The target was a bacterial alpha/beta hydrolase fold-containing protein, possibly a single domain of it: MAGHSLGGAIVQCLALRSPEWLTRIILVGTGARLRVAPAILDGLSCDPLPSVSDTSFKSAINIICDYAFGPSASPSLIQAAIEDFLKNRPEVFHGDYLACDQFDIMENIGQIRFPTLIISGAADTLTPVKYSEYLYTHIPEAEMSVIEEGGHMMGLEKPEEFTEKIKSFLFRNLQQ

The starting binder was a nanobody, numbered sequentially along its chain: EVQLVESGGGLVQAGGSLRLSCVASGITVSDRTIAWYRQPPGNERDWVATIARVSLYYADSVKGRFTVSRDNAKNTLYLQMNSLEPEDTATYYCWDRRSVIWGQGTLVTVSS

Structure prediction before any mutation:
């Protein structure tokens, strides 16, 4: 089972329940505790009326995308991401970011007993490498891979390297 | 209103040096991820270098020859270009990631 960012928090919560169908997990750009910058939360919490909230929402999306991509990500990739995020309703985005900000299982993370691949972007400023280092040091069967110059959106920024790290983990563990 | 204005382009002989400037207004350059791109004649824009708050990144084709820096007092980003080659001939742009704003560009021509 694989999860990115908030999806990674969901995968961690499921792994703590030790379901019989789960054999291994992949955690991408996430952590045992997630925090969101106040400027992002404030921009997402504006009045739901479209004409009043559009500027604050667009400003929050621009900040998120500024932090979400590594240094060499193309302007067209970033612009496409901004356009896609702006298609979401602000209240949905706000709910997701509130869930991230409230998520904390740091005291319980060592109870995860599954083989775990942790993938981090070295240029990720939304979920810094230190978040993945905490997961690596506290999950007993963890391994960690870092994508140099990769940001939070590392699967889009470095698709070949990202895919190879996943394939290497899955093929090595196929007999489990 | 965010504006970026490039300058310092010109004609230079191969092996020469040039320093480009990107003067910003409406933002504080120390708070931003700003990048240099270049568009060779008849080609797409290529990434050259990025300055983030604490980190510098360079395309492989310019590593060791180009240096990006900033002067916070002048709100200005610099691209120092050394050991120039004819393949470096392009219009050079700065780009602010957060605002998605480009400068107007400055032409660099490297003669053999």
């Amino acid at each position: 089972m694989a999860g990115h960012s908030l999806g990674g928090a969901i995968v961690q919560c499921l792994a703590l329940r030790s379901p019989e169908w789960l054999t291994r997990i992949i955690l991408v750009g996430t952590g045992a505790r997630l925090r969101v910058a106040p400027a992002i939360l404030d921009g997402l919490s504006c009045d739901p009326l479209p004409s009043v909230s559009d500027t604050s929402f667009k400003s929050a999306i621009n900040i998120i995308c500024d932090y979400a991509f590594g240094p060499s990500a193309s302007p067209s990739l970033i612009q496409a991401a901004i356009e896609d995020f702006l298609k979401n309703r602000p209240e949905v985005f706000h709910g997701d970011y509130l869930a991230c900000d409230q998520f904390d299982i740091m005291e319980n993370i060592g109870q995860i007993r599954f083989p775990t691949l942790i993938i981090s972007g070295a240029a990720d400023t939304l979920t810094p490498v230190k978040y993945s280092e905490y997961l690596y040091t506290h999950i007993p069967e963890a391994e960690m891979s870092v994508i140099e110059e990769g940001g939070h959106m590392m699967g889009l920024e470095k698709p070949e390297e990202f895919t190879e790290k996943i394939k290497s983990f899955l093929f090595r563990n196929l007999q489990q | 209103e965010v504006q970026l204005v490039e300058s310092g382009g010109g004609l230079v002989q191969a092996g020469g040096s040039l320093r480009l400037s990107c003067v910003a207004s409406g933002i504080t350059v120390s708070d931003r991820t700003i990048a240099w791109y270049r568009q060779p004649p008849g080609n797409e824009r290529d990434w050259v270098a990025t300055i983030a708050r604490v980190s510098l990144y360079y395309a492989d084709s310019v590593k060791g020859r180009f240096t990006v820096s900033r002067d916070n007092a002048k709100n200005t980003l610099y691209l120092q270009m050394n050991s120039l080659e004819p393949e470096d001939t392009a219009t050079y742009y700065c780009w602010d990631r957060r605002s998605v704003i480009w400068g107007q560009g400055t032409l660099v021509t490297v003669s053999s």

All structures and binding outcomes described here came from computational prediction, and none was measured in an experiment.

## Round 1: T50N and R98I

The swaps T50N in CDR2 and R98I in CDR3 together scored below the starting design, which served as the baseline. The binder's Thr50 had rested against the target's Pro71 and hydrogen-bonded to its backbone. Arg98 had lain along a target helix at Asn62, Ile63 and Asp66, forming a salt bridge with the aspartate that isoleucine could not reproduce. The variant could not be placed reliably on the target, and either swap might have been responsible.

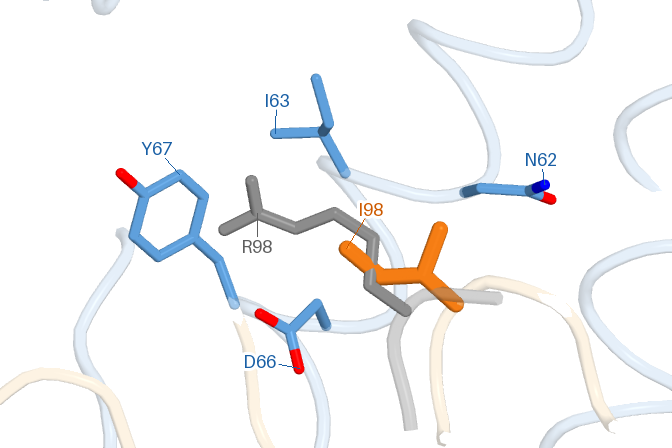
R98I near the target's Asn62, Ile63, Asp66 and Tyr67, with the old side chain in gray, the new one in orange and target residues in blue. Only one of the repeated predictions is pictured each time, with dashes for its possible hydrogen bonds; the text goes by what most predictions agree on, which may be fewer bonds.

## Round 2: Y57L and V100P

With Y57L in CDR2 and V100P in CDR3, predicted binding was reduced. Tyr57 had contacted the target's Pro71 and Glu149, while Val100 had only grazed Gln79 and Ile82. Leucine lacks the flat aromatic face that often suits a proline partner, and proline could have constrained the CDR3 backbone. No dependable pose emerged to distinguish these possibilities.

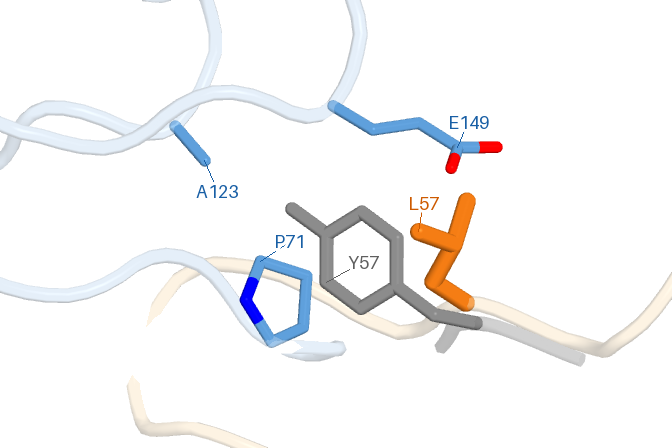
Y57L beside the target's Pro71, Ala123 and Glu149.

## Round 3: R97P

The CDR3 swap R97P made the modelled interaction much weaker. Arg97 had hydrogen-bonded to the target backbone at Asp66, Phe69 and Gly70, where a helix gives way to a loop, and had leaned against Asp66 and Ile78. Such sites often expose carbonyl oxygens that welcome a positively charged donor. Proline has neither the reach nor the donor groups, which probably explained why the variant found no convincing position.

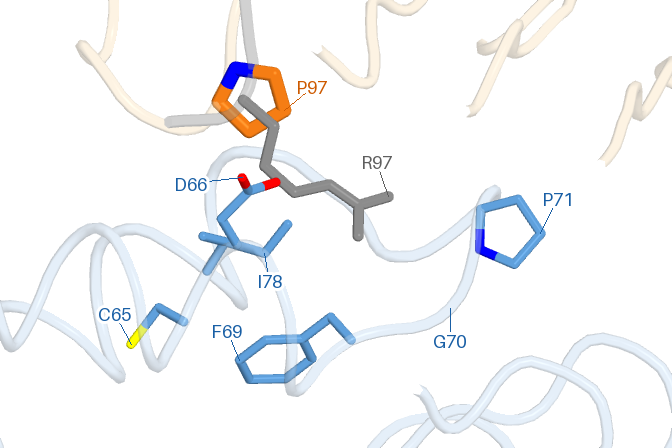
R97P laid onto the earlier design's pose, near the target's Asp66, Phe69, Gly70 and Ile78.

## Round 4: T50V

On its own, T50V was inferior to the baseline by the score. Valine is nearly the same shape as threonine but carries a methyl in place of the hydroxyl. Although the variant's placement was uncertain, this close comparison suggested that Thr50 contributed through its hydrogen bond to the backbone of the target's Pro71, beyond simply filling space.

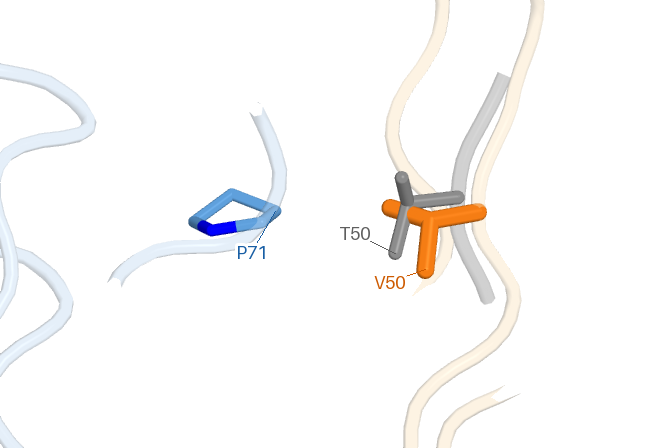
T50V next to the target's Pro71.

## Round 5: Y57F and R97N

Combining Y57F with R97N gave a design that scored far below the baseline and had no reliable binding geometry. Phenylalanine retained the ring that had met the target's Pro71, giving up only a hydroxyl. Asparagine was the more drastic change, being neutral and probably too short to reach the target backbone as Arg97 had. The pairing left their separate effects unresolved.

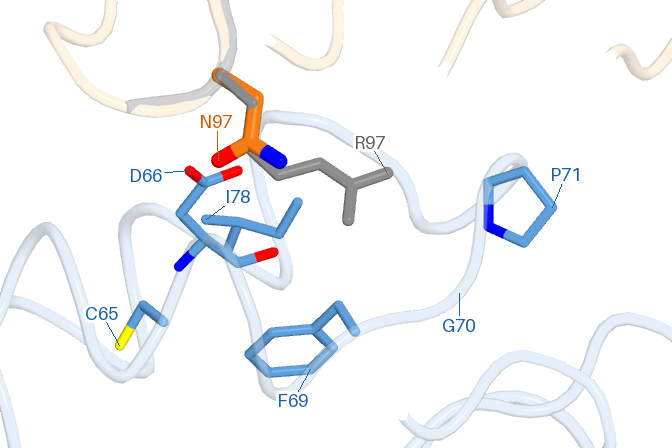
R97N laid onto the earlier design's pose, with the target's Asp66, Phe69, Gly70 and Ile78.

## Round 6: T50I

After T50I, predicted binding was greatly reduced, and the complex could not be modelled with confidence. Like valine, isoleucine offered no hydroxyl to the backbone of the target's Pro71, and it also added a carbon. The steeper decline was consistent with a snug site where extra bulk compounded the missing hydrogen bond.

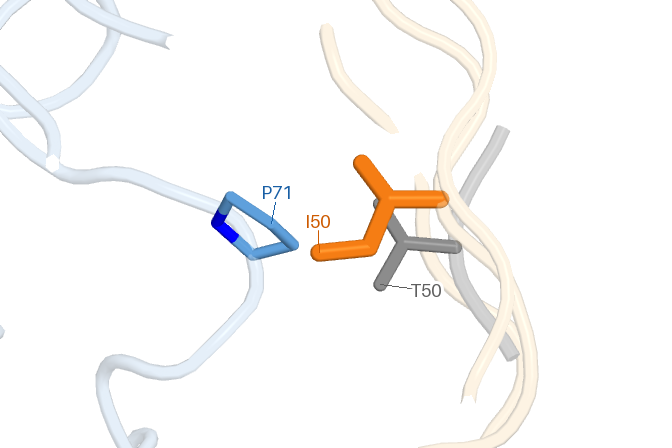
T50I alongside the target's Pro71.

## Round 7: W95V and R97K

The CDR3 pair W95V and R97K was far inferior by the score. The binder's Trp95 had covered the target's Pro75 and Ile78, a nonpolar patch that valine's small side chain would struggle to span. Lysine preserved the charge of Arg97 but had fewer ways to donate hydrogen bonds. With no trustworthy pose, this round could not assign the loss to either swap.

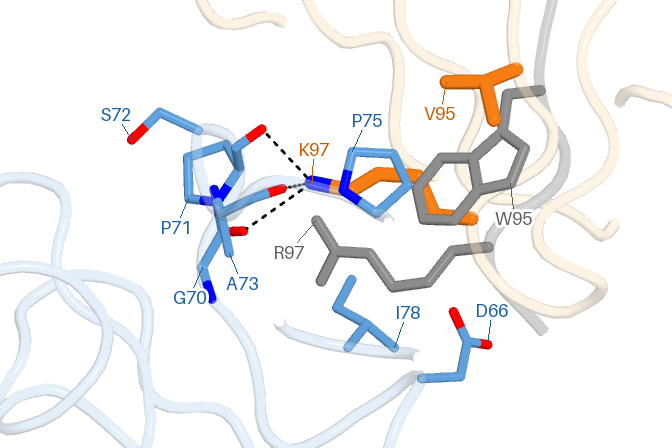
R97K and W95V near the target's Asp66, Gly70, Pro75 and Ile78.

## Round 8: Y57V and R97W

When Y57V was paired with R97W, the modelled interaction became far weaker and the binder's position uncertain. Valine removed the aromatic ring beside the target's Pro71 and Glu149. Tryptophan put a rigid, uncharged ring system where a flexible arginine had reached the backbone of Asp66, Phe69 and Gly70. Both changes were plausible contributors.

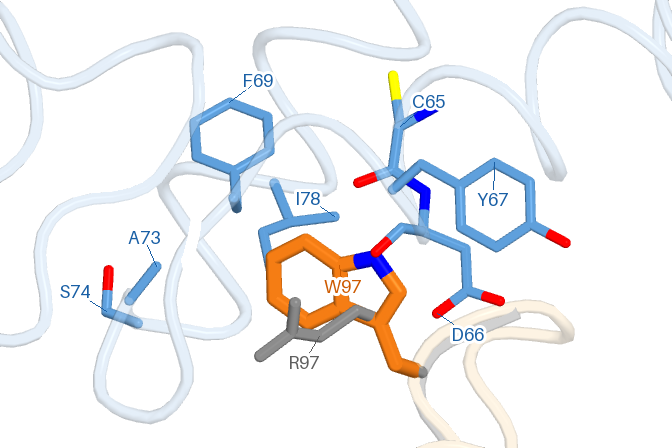
R97W laid onto the earlier design's pose, among the target's Asp66, Tyr67, Phe69 and Ile78.

## Round 9: T50A and W95T

The variant carrying T50A and W95T scored well below the baseline, again without a credible pose. Alanine could not supply the hydrogen bond from Thr50 to the target's Pro71. Threonine at position 95 offered a small, partly polar group in place of the broad surface that had met Pro75 and Ile78. The loss might have come from either site or both.

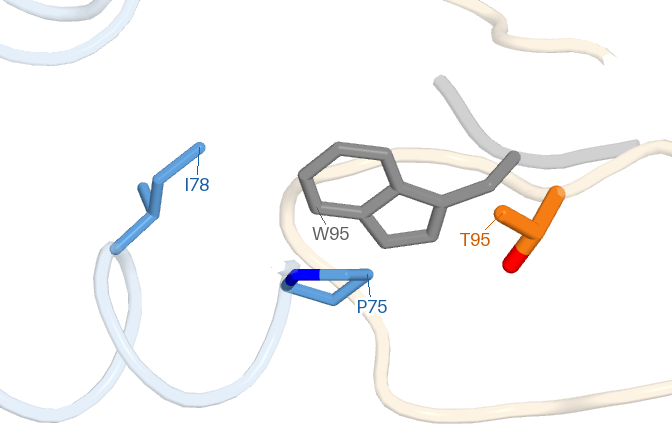
W95T facing the target's Pro75 and Ile78.

## Round 10: R98Y

R98Y alone reduced predicted binding. Tyrosine is large and can donate a hydrogen bond, but it could not replace the salt bridge between Arg98 and the target's Asp66. The new contacts could not be established, although the result fitted a preference for positive charge beside this acidic residue.

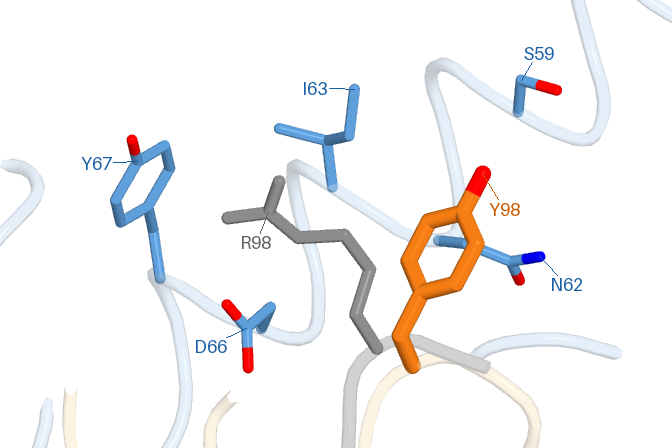
R98Y close to the target's Asn62, Ile63, Asp66 and Tyr67.

## Round 11: Y58F and V100L

With Y58F in CDR2 and V100L in CDR3, the modelled interaction became much stronger, and this design became the baseline. Tyr58 had made no consistent contact with the target, and Phe58 only brushed Glu149. Where Val100 had skimmed Gln79 and Ile82, the longer leucine settled against Ile82, a natural pairing of aliphatic side chains.

Elsewhere, the binder's Trp47 gained a hydrogen bond to the backbone of the target's Pro71, and Arg97 gained contact with Phe69. The interface seemed to have seated more closely as a whole. Leu100 offered the more visible explanation, but neither swap was tested alone.

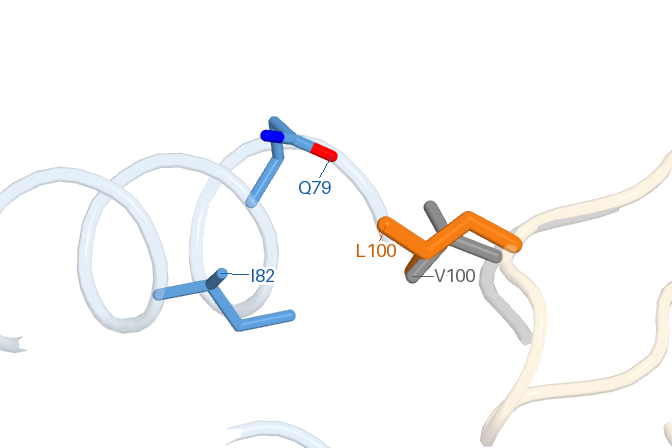
V100L beside the target's Gln79 and Ile82.

## Round 12: R97Y

Introduced into the new baseline, R97Y was inferior by the score. Tyr97 kept the contact with the target's Ile78 but lost arginine's hydrogen bonds to the backbone of Asp66, Phe69 and Gly70. The binder's framework also let go of the neighbouring target loop: Tyr37 lost its hydrogen bond to Ala73, and Trp47 lost both its bond to Pro71 and its contact with Ser72.

A new salt bridge from the binder's Arg53 to Asp66 did not make up the difference. Position 97 therefore appeared to help hold the surrounding interface in register.

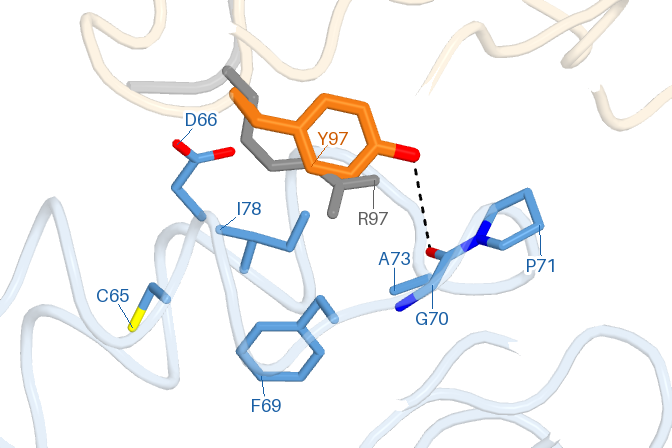
R97Y near the target's Asp66, Phe69, Gly70, Pro71 and Ile78.

## Round 13: T33K and Y57L

T33K in CDR1, together with Y57L, sharply reduced predicted binding and left no well-defined pose. In the baseline, Thr33 hydrogen-bonded to the target's Asp66, and Tyr57 lay against Pro71. Lysine might seem a good partner for aspartate, but it is much longer than threonine, and Arg97 and Arg98 already flanked that residue. Crowding of positive charge was one possible cause, and loss of the tyrosine ring another.

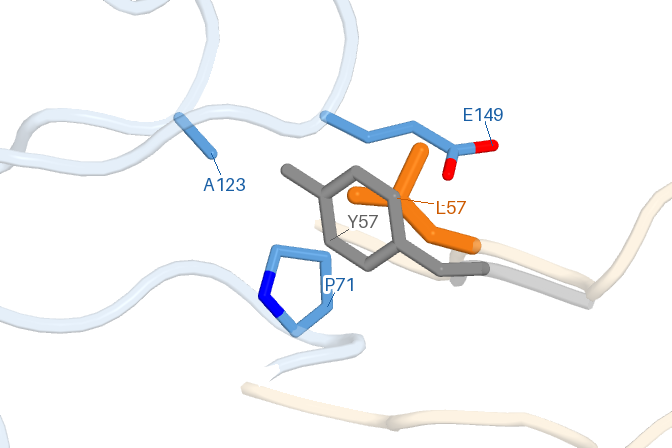
Y57L with the target's Pro71, Ala123 and Glu149.

## Round 14: R97N

Tested singly, R97N scored far below the baseline, and the binder could not be docked with any certainty. Asparagine can donate hydrogen bonds, so polarity alone was evidently insufficient. Engaging the target backbone around Asp66 and Phe69 seemed to require length, positive charge or both. This swap could also have accounted for much of the loss in round 5.

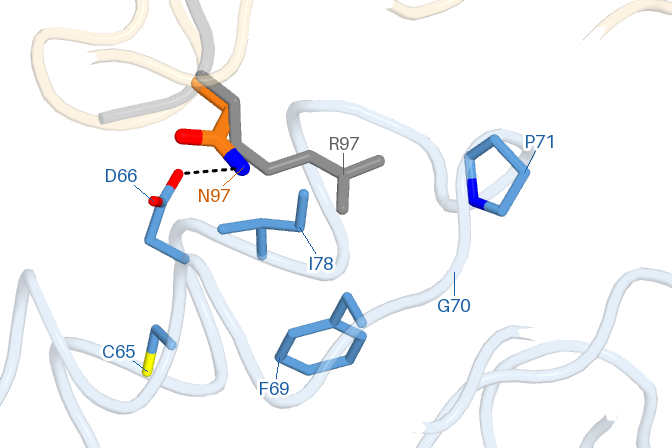
R97N near the target's Asp66, Phe69, Gly70 and Ile78.

## Round 15: R98H

The swap R98H left the modelled interaction much weaker. His98 touched the target's Asn62 and hydrogen-bonded to Asp66, but the salt bridge and the contact with Ile63 disappeared. The binder's Leu100 picked up contact with Gln79 without rescuing the design. Histidine is shorter than arginine and mostly neutral at physiological pH, so, as with tyrosine, a hydrogen-bonding ring appeared to be a poor substitute for a long, charged side chain.

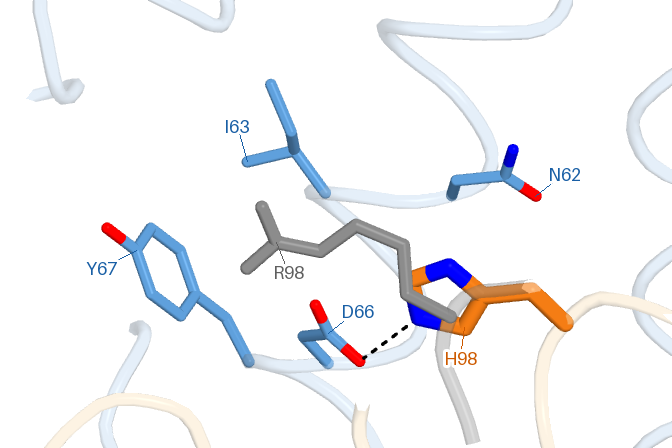
R98H beside the target's Asn62, Ile63, Asp66 and Tyr67.

## Round 16: R97K

With R97K alone, predicted binding improved, and the swap was carried into the baseline. Lys97 retained the hydrogen bonds to the target backbone at Asp66 and Phe69, along with the close contacts to those residues and Ile78. The bond to Gly70 was lost, as was the contact between the binder's Trp95 and Ile78, so the contacts did not explain the gain.

Lysine did preserve the long, flexible, positively charged character that the other replacements had lacked. The result also cast suspicion on W95V in round 7, although that design had lacked Phe58 and Leu100.

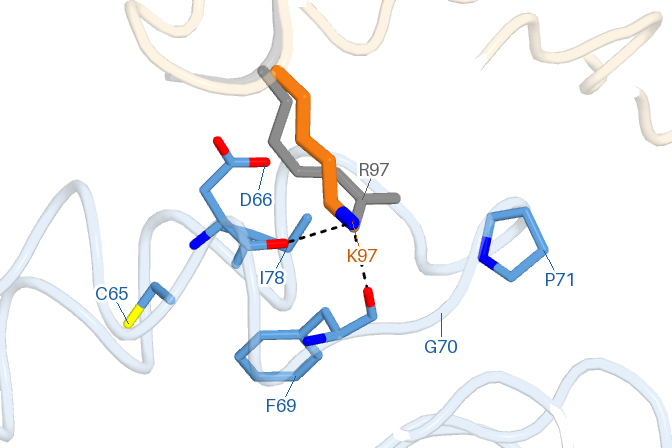
R97K with the target's Asp66, Phe69, Gly70 and Ile78.

## Round 17: K97H

K97H proved far inferior to the baseline by the score. His97 made only glancing contact with the target's Asp66, Gly70, Pro71 and Ile78, and lysine's hydrogen bonds to the backbone were gone. The binder's Trp95 regained Ile78, but this did not compensate. A short, largely uncharged ring apparently could not do the work of lysine's extended ammonium group.

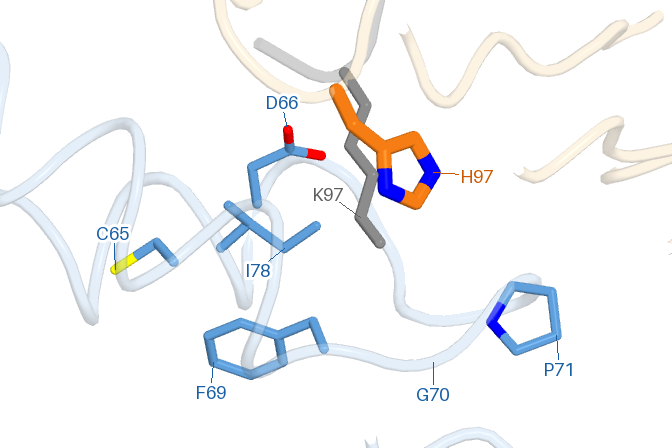
K97H among the target's Asp66, Phe69, Gly70, Pro71 and Ile78.

## Round 18: V54T and S55G

The CDR2 swaps V54T and S55G left predicted binding essentially unchanged, and the baseline was retained. Neither original residue had engaged the target consistently. Thr54 lightly brushed the target's Ala123 and Thr125, Gly55 made no lasting contact, and the binder's Arg53 came to rest against Tyr67. These positions seemed to lie at the rim of the interface, where modest changes mattered little.

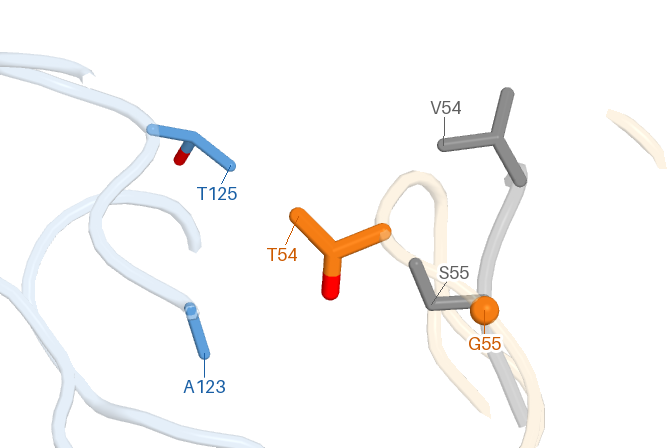
V54T and S55G near the target's Ala123 and Thr125, with the old binder laid onto the new pose.

## The resulting design

The best design overall came from round 16 and carried Y58F, R97K and V100L. It scored far above the starting nanobody, although its interface was predicted with only moderate confidence.

Its sequence was: EVQLVESGGGLVQAGGSLRLSCVASGITVSDRTIAWYRQPPGNERDWVATIARVSLYFADSVKGRFTVSRDNAKNTLYLQMNSLEPEDTATYYCWDKRSLIWGQGTLVTVSS

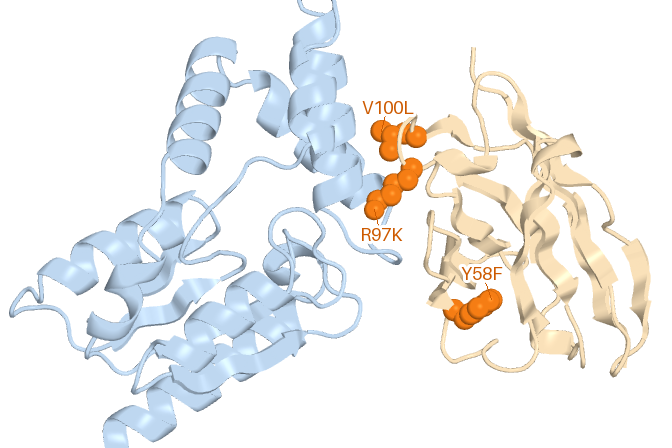
The whole final complex, with the target in pale blue, the binder in pale orange and the side chains that differ from the start as orange spheres.

## What the predictions favored

The predictions favored long, positively charged side chains at binder positions 97 and 98. At 97, lysine or arginine reached the target backbone at Asp66 and Phe69, with lysine preferred in the direct comparison. At 98, arginine formed the salt bridge to Asp66. Designs with proline, asparagine or an aromatic ring at 97, or with histidine or tyrosine at 98, all scored lower.

Along the target's loop from Pro71 to Ala73, the favored binder offered well-placed hydrogen bonds to the backbone from Thr50, Trp47 and Tyr37. Position 50 appeared to need a small side chain with a hydroxyl, making valine and isoleucine swaps to avoid. Tyr57 added an aromatic face against Pro71, and every design that replaced it fared worse, though always alongside another swap.

On the target's nonpolar patch, the favored arrangement placed the binder's Tyr37, Trp95 and Trp102 against Pro75, and Leu100 against Ile82. Shrinking Trp95 looked risky, while Leu100 and Phe58 were best kept together, since each was assessed only in combination. Extra contacts at the rim brought no predicted gain, and new contacts elsewhere did not offset losing the charged side chains around the target's Asp66.